A minibinder for 30S ribosomal protein S9

The binder covers a largely helical surface of 30S ribosomal protein S9, where a strip of leucines and isoleucines runs among charged side chains and a tyrosine. The binder is a helical protein of 71 residues. All structures and binding effects described here are predicted by computation, and none has been measured.

Target sequence: MGKIFVGRRKRAVARVRVEKGERNIIVNHTPIENFPKIAQLKILEPLLIAGNENFKISANVRGGGIMGQAEAIAQGIAKGLVSLEGEELKRKFLDYDRNLLIPDVRRTEPHKPSRSKKGPRRHKQRSKR

Starting binder sequence: MTMEEFKKMLEQVGNNDIAKMVLIREQLRTTKSRKDRRWLLNLLIKIAKRSGYAHHVEYAEEIRRIVEEEQ

Predicted complex (target, then binder):
Amino acid sequence: MGKIFVGRRKRAVARVRVEKGERNIIVNHTPIENFPKIAQLKILEPLLIAGNENFKISANVRGGGIMGQAEAIAQGIAKGLVSLEGEELKRKFLDYDRNLLIPDVRRTEPHKPSRSKKGPRRHKQRSKR
Amino acid sequence: MTMEEFKKMLEQVGNNDIAKMVLIREQLRTTKSRKDRRWLLNLLIKIAKRSGYAHHVEYAEEIRRIVEEEQ
């Protein structure tokens, strides 16, 4: 059995398995064709970038909206394809669309760890001259 | 989907050549008209060449062979 790769987008989490073989893409035990067309396009992008559609893909996705789920699945597929095809493919993904391999950290995640958990010591980091 | 719906979706995709090629490939799976299949293949190859990546052109040519073999 192939390794599971995790993709994430907003609240969506996808667990994706990718194997070589005749094209067959199942999402949540349902053929990809049951997804809205625009989501299908996002899910299939990693295969097009790889230049080969002959993969058997199984994804299990939860949370978020439909486009967030599609993006999470695409990220998991990209990670799985890199595992099967190697670093050359990783470079193609990074050159074309970094978000396929790297989580988008700019989403609404304003919660930075507080640096003043012990009180107001904020001027300790003054410029050193 | 119908060719009319396909063309509207193609406009919605905008400047994303990868998404356009995916859309064309998926439309080819269900398009029966020989005229429409030829139009789609020509468009696929055009976009692949525009993308600037040789492996996109190789992919588009492989798809052409598959589709022509089905006829």

In the starting model, the binder's second helix lays Ile18, Met21, Val22 and Leu23 across target Leu41, Leu44, Glu45, Leu48 and Tyr96. Farther along that helix, Arg25 and Arg29 form salt bridges with target Glu53, and Glu26 forms one with target Arg23. Each trial alters the working design, meaning the best binder so far, and is compared with it.

Trial 1 makes p.Leu23Phe, and the modelled interaction gets weaker. The leucine rests against target Leu41, whereas the variant cannot be placed on the target with confidence. An aromatic ring may be too bulky here, and leucine stays.

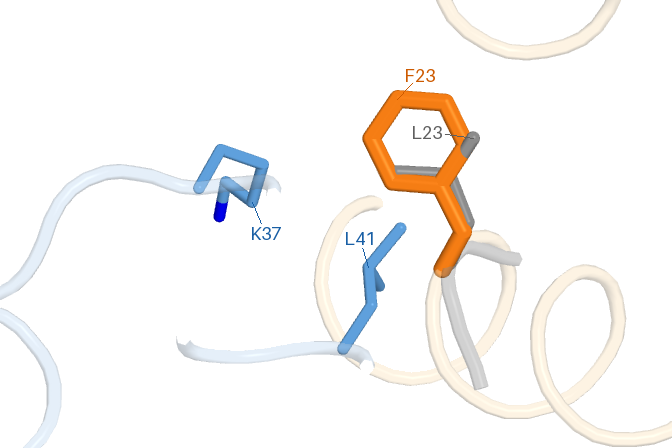
The p.Leu23Phe variant is overlaid on the earlier pose near target Lys37 and Leu41, with the old side chain gray, the new one orange and target residues blue. These views use one predicted model apiece and draw its polar contacts as dashes; the description keeps to bonds found in a majority of the models.

In trial 2, p.Leu23Lys is predicted to destabilize the complex and is not kept. No reliable binding arrangement emerges, perhaps because a positive charge is poorly suited to the neighborhood of target Leu41 and Lys37.

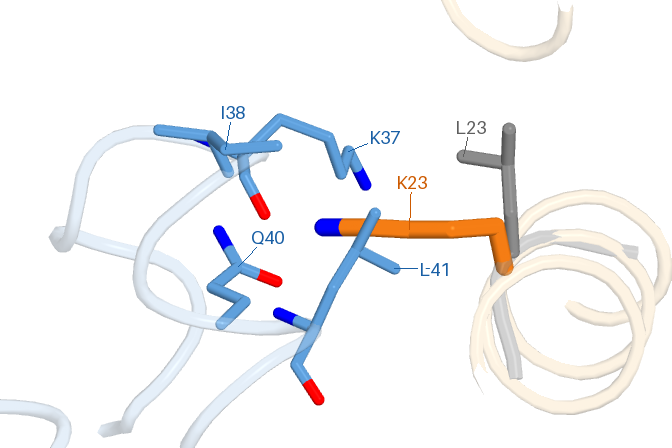
The p.Leu23Lys variant is overlaid on the earlier pose beside target Lys37, Ile38, Gln40 and Leu41.

Trial 3 combines p.Ile18Val, p.Tyr53Arg and p.Glu69Ala, and the modelled interaction gets stronger. Binder Val18 retains isoleucine's contacts with target Glu45 and Tyr96 and adds Leu48. Binder loop position 53, previously without a steady partner, now grazes target Asp95, while position 69 has no steady contact before or after. Binder Tyr59 also gains target Gly51. The smaller valine may seat the helix better, but no single substitution can be credited. All three enter the working design.

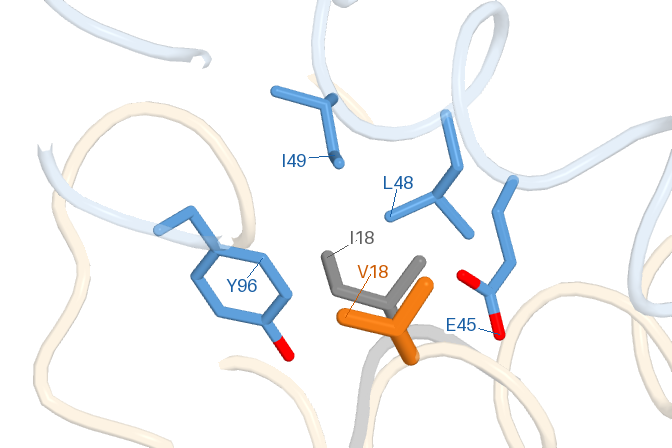
The p.Ile18Val substitution is shown with target Glu45, Leu48, Ile49 and Tyr96.

In trial 4, p.His56Leu in the fourth helix is predicted to stabilize the complex and is carried forward. Both side chains only brush target Leu48, and binder Leu23 loses a contact with target Lys37, so the contacts offer little explanation. A nonpolar residue may simply be a better neighbor for the hydrophobic strip.

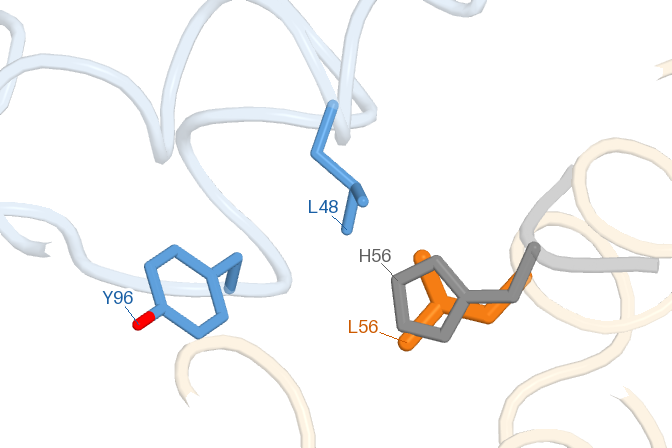
The p.His56Leu substitution is shown with target Leu48 and Tyr96.

With p.Met9Gln in trial 5, the modelled interaction gets much weaker. The methionine, in the first helix, lies against target Lys37, and the variant has no dependable placement. A polar amide probably covers the lysine's hydrocarbon stem less well. Methionine is retained.

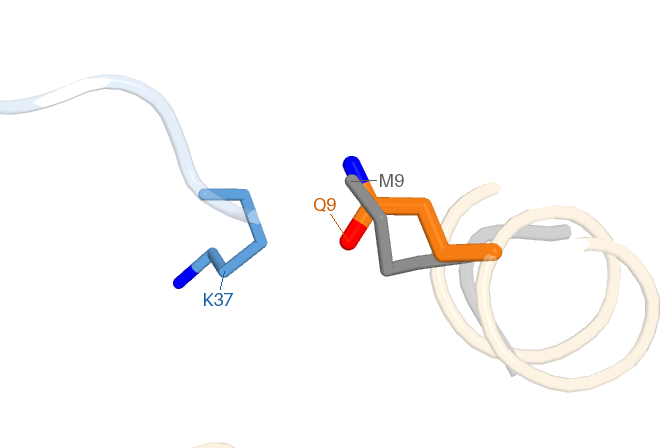
The p.Met9Gln substitution is shown with target Lys37.

Trial 6 joins p.Val18Ala, p.Glu26Gln and p.Ala69Glu, which are predicted to destabilize the complex greatly and are dropped. The variant's position is uncertain. Alanine would offer less surface than valine to target Glu45 and Tyr96, and glutamine cannot preserve the salt bridge to target Arg23. Either loss seems a likelier cause than the reversion at binder position 69, which has no lasting contact.

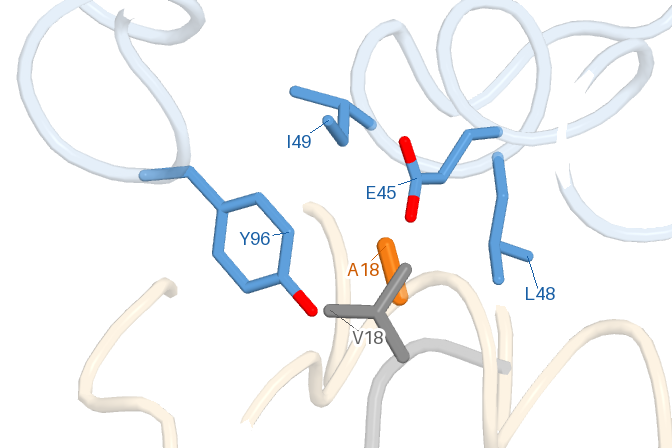
The p.Val18Ala substitution is shown with target Glu45, Leu48, Ile49 and Tyr96.

Trial 7 introduces p.Val13Leu, p.Arg53Lys and p.His55Ala, and the modelled interaction becomes far weaker. Binder Leu13 meets target Leu41 more fully than valine does. Binder Ala55 exchanges histidine's contact with target Lys92 for packing and a backbone hydrogen bond with target Asp95. However, binder Arg53's salt bridge and hydrogen bond to that aspartate give way to lysine's glancing contacts with target Asp95 and Tyr96. The losses may outweigh the gains, and the set is discarded.

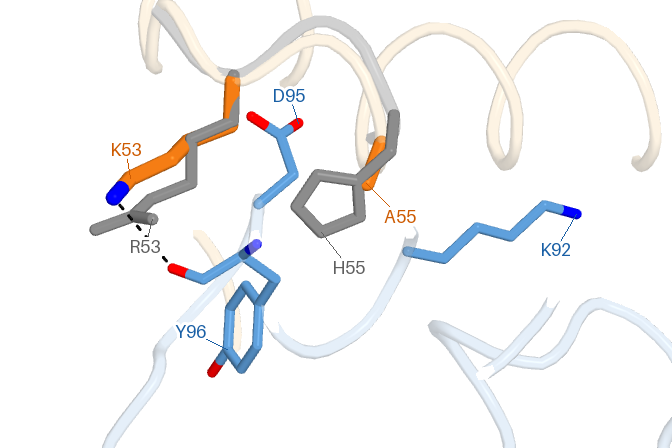
The p.His55Ala and p.Arg53Lys substitutions appear near target Lys92, Asp95 and Tyr96, with the old binder overlaid on the new pose.

In trial 8, p.Met9Tyr, p.Val18Ala and p.Glu26Asp bring a large predicted destabilization, and none is kept. The model cannot settle where the variant binds. It would present a larger ring to target Lys37, a smaller side chain to Glu45 and Tyr96, and a shorter acid to Arg23, and these effects cannot be separated.

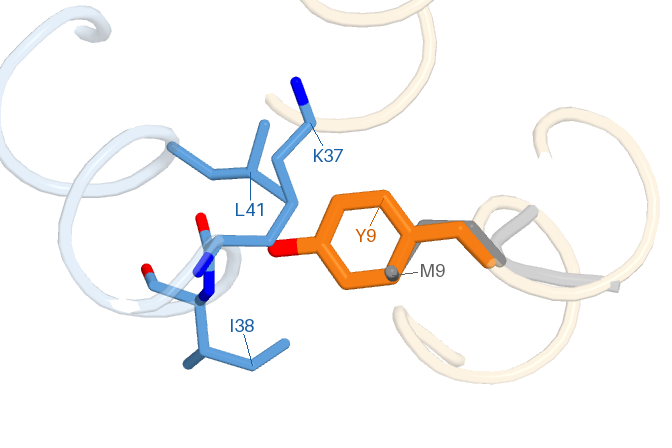
The p.Met9Tyr substitution is overlaid on the earlier pose near target Lys37, Ile38 and Leu41.

Trial 9 makes p.Arg25His, p.Glu26Asp and p.Arg29Asp, and the modelled interaction weakens sharply. All three original residues form salt bridges, and the variant yields no trustworthy arrangement. Target Glu53 would lose both arginine partners and face an acid, while the shortened binder residue 26 might not reach target Arg23. The working design stands.

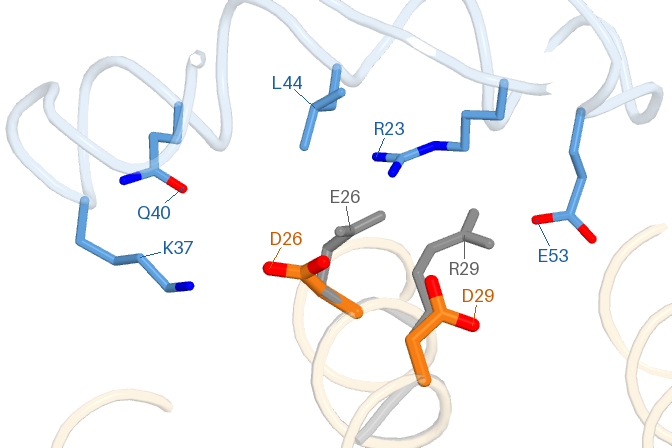
The p.Glu26Asp and p.Arg29Asp substitutions are overlaid on the earlier pose near target Arg23, Leu44 and Glu53.

In trial 10, p.Thr2Ser makes the modelled interaction stronger and is adopted. Neither residue in this terminal loop holds a contact with the target. Elsewhere, binder Asn16 gains a hydrogen bond to target Tyr96, and binder Val18 reaches target Ile49. Any effect is presumably indirect.

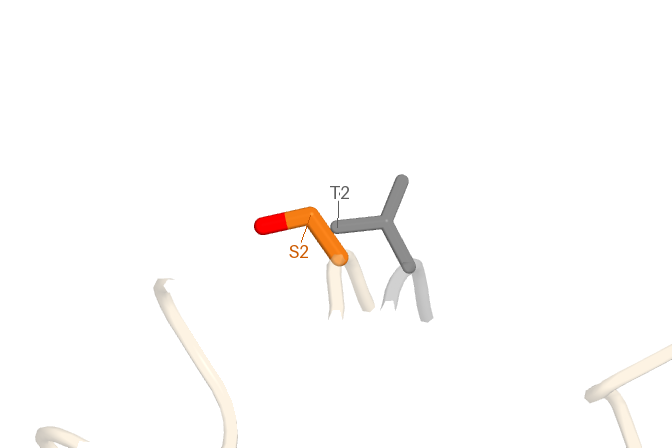
The p.Thr2Ser substitution is shown with no target residue close enough to draw.

Trial 11, p.Met21Arg, is predicted to destabilize the complex severely. Methionine lies on target Leu48, and with arginine the binding geometry becomes uncertain. Burying a charge against the hydrophobic strip is probably costly, and methionine stays.

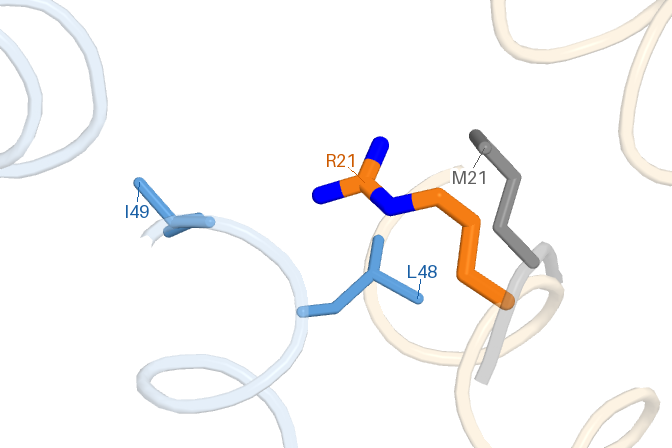
The p.Met21Arg variant is overlaid on the earlier pose beside target Leu48 and Ile49.

Trial 12 combines p.Val18Trp, p.Glu26Pro and p.Tyr59Trp, giving a much weaker modelled interaction. The variant has no reliable placement and is set aside. Tryptophans may crowd the places where binder Val18 and Tyr59 meet target Leu48 and its neighbors. Proline removes the charge that pairs with target Arg23 and may also distort the binder's second helix.

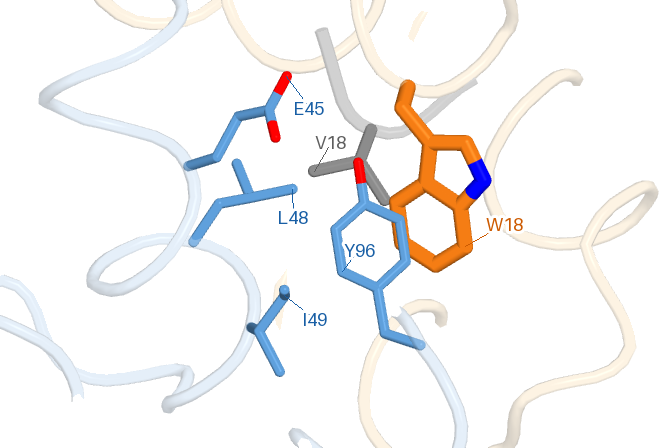
The p.Val18Trp substitution is overlaid on the earlier pose among target Glu45, Leu48, Ile49 and Tyr96.

After p.Leu23Ala in trial 13, the modelled interaction is essentially unchanged. Alanine still touches target Leu41 but gives up Lys37, suggesting that leucine's extra carbons contribute little. The working design keeps leucine.

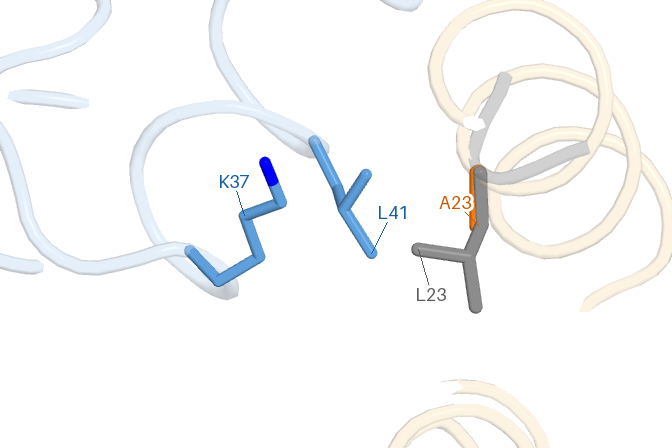
The p.Leu23Ala substitution is shown with target Lys37 and Leu41.

In trial 14, p.Ile66Glu is predicted to stabilize the complex greatly and joins the working design. The isoleucine, in the fourth helix, has no steady target partner, and the glutamate's only notable neighbor on the target is the like-charged Glu53. That would ordinarily be unfavorable, so the contacts do not explain the gain.

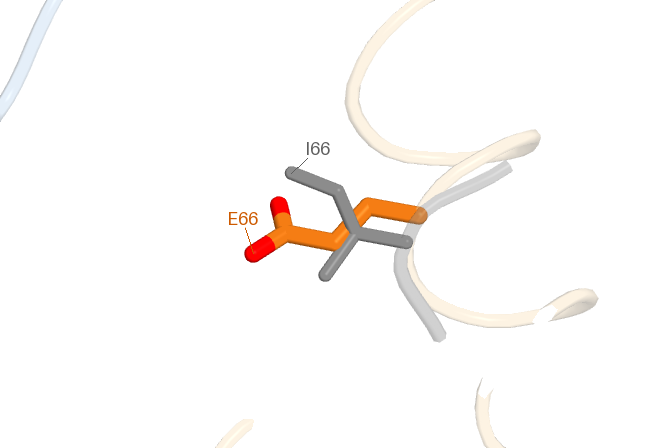
The p.Ile66Glu substitution is shown with no target residues drawn.

Trial 15 makes p.Leu23Ile, and the modelled interaction gets much weaker. Both isomers contact target Leu41, which binder Met9 now reaches too. However, binder Asn16 and Val18 lose their contacts with target Glu45, and binder Arg53 loses target Tyr96. Branching next to the backbone may shift how the helix sits. Leucine remains.

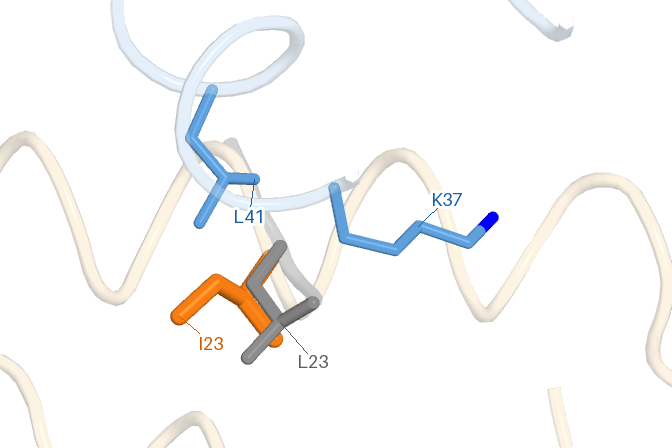
The p.Leu23Ile substitution is shown with target Lys37 and Leu41.

In trial 16, p.Asn16Asp is predicted to destabilize the complex. The loop asparagine hydrogen-bonds to target Glu45 and Tyr96. Aspartate loses both bonds and puts a negative charge beside that glutamate, which plausibly accounts for the result. Asparagine is retained.

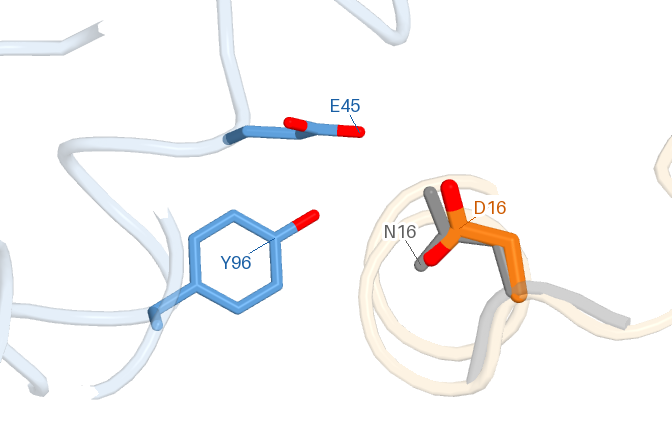
The p.Asn16Asp substitution appears near target Glu45 and Tyr96, with the old binder overlaid on the new pose.

With p.Val18His in trial 17, the modelled interaction becomes far weaker. Valine nestles among target Glu45, Leu48, Ile49 and Tyr96, whereas the variant cannot be positioned reliably. Histidine is probably too large and polar for this site, and valine stays.

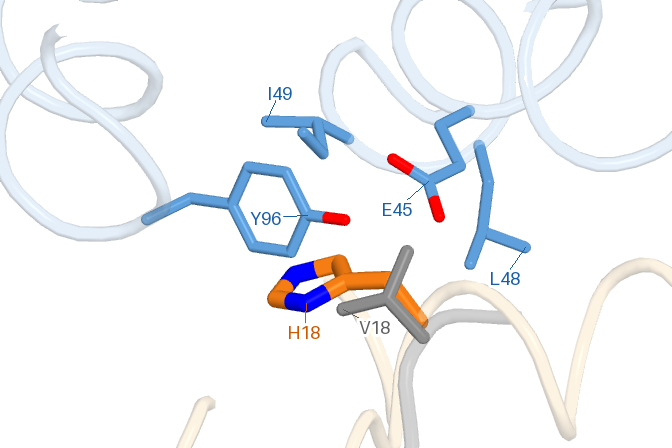
The p.Val18His substitution is shown with target Glu45, Leu48, Ile49 and Tyr96.

The best design is the one from trial 14, carrying p.Thr2Ser, p.Ile18Val, p.Tyr53Arg, p.His56Leu, p.Ile66Glu and p.Glu69Ala. Its interface is confidently predicted, and its modelled interaction is much stronger than that of the starting binder.

Final binder sequence: MSMEEFKKMLEQVGNNDVAKMVLIREQLRTTKSRKDRRWLLNLLIKIAKRSGRAHLVEYAEEIRREVEAEQ

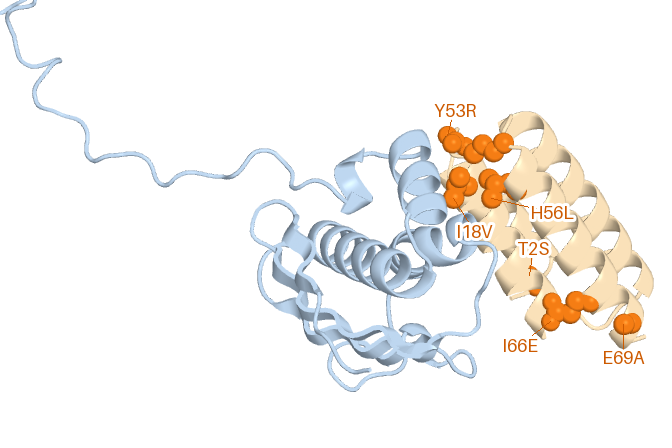
The final complex is shown with the target pale blue, the binder pale orange and side chains that differ from the start as orange spheres.

The predictions favor a binder that covers the target's hydrophobic strip with nonpolar side chains of moderate size. Binder Val18, Met21 and Val22 form the center, with Leu56 and Tyr59 joining them around target Leu48, while binder Met9 covers target Lys37 and Ile38. At the rim, the favored design offers an amide at position 16 to target Glu45 and Tyr96, arginines at 25 and 29 to target Glu53, and a glutamate at 26 to target Arg23. Binder Arg53 and His55 lie against target Tyr96 and Lys92. Apart from position 16, support for these rim choices comes from combined substitutions. Binder Ser2 and Glu66 are also favored, without a direct contact to explain why.

On the binder, the predictions argue against glutamine at 9, an acid at 16, a bulky ring at 18, arginine at 21 and combinations that disrupt the salt bridges. Position 23 accepts leucine or alanine but fares poorly with phenylalanine, lysine and even isoleucine, so side-chain shape appears to matter alongside hydrophobicity.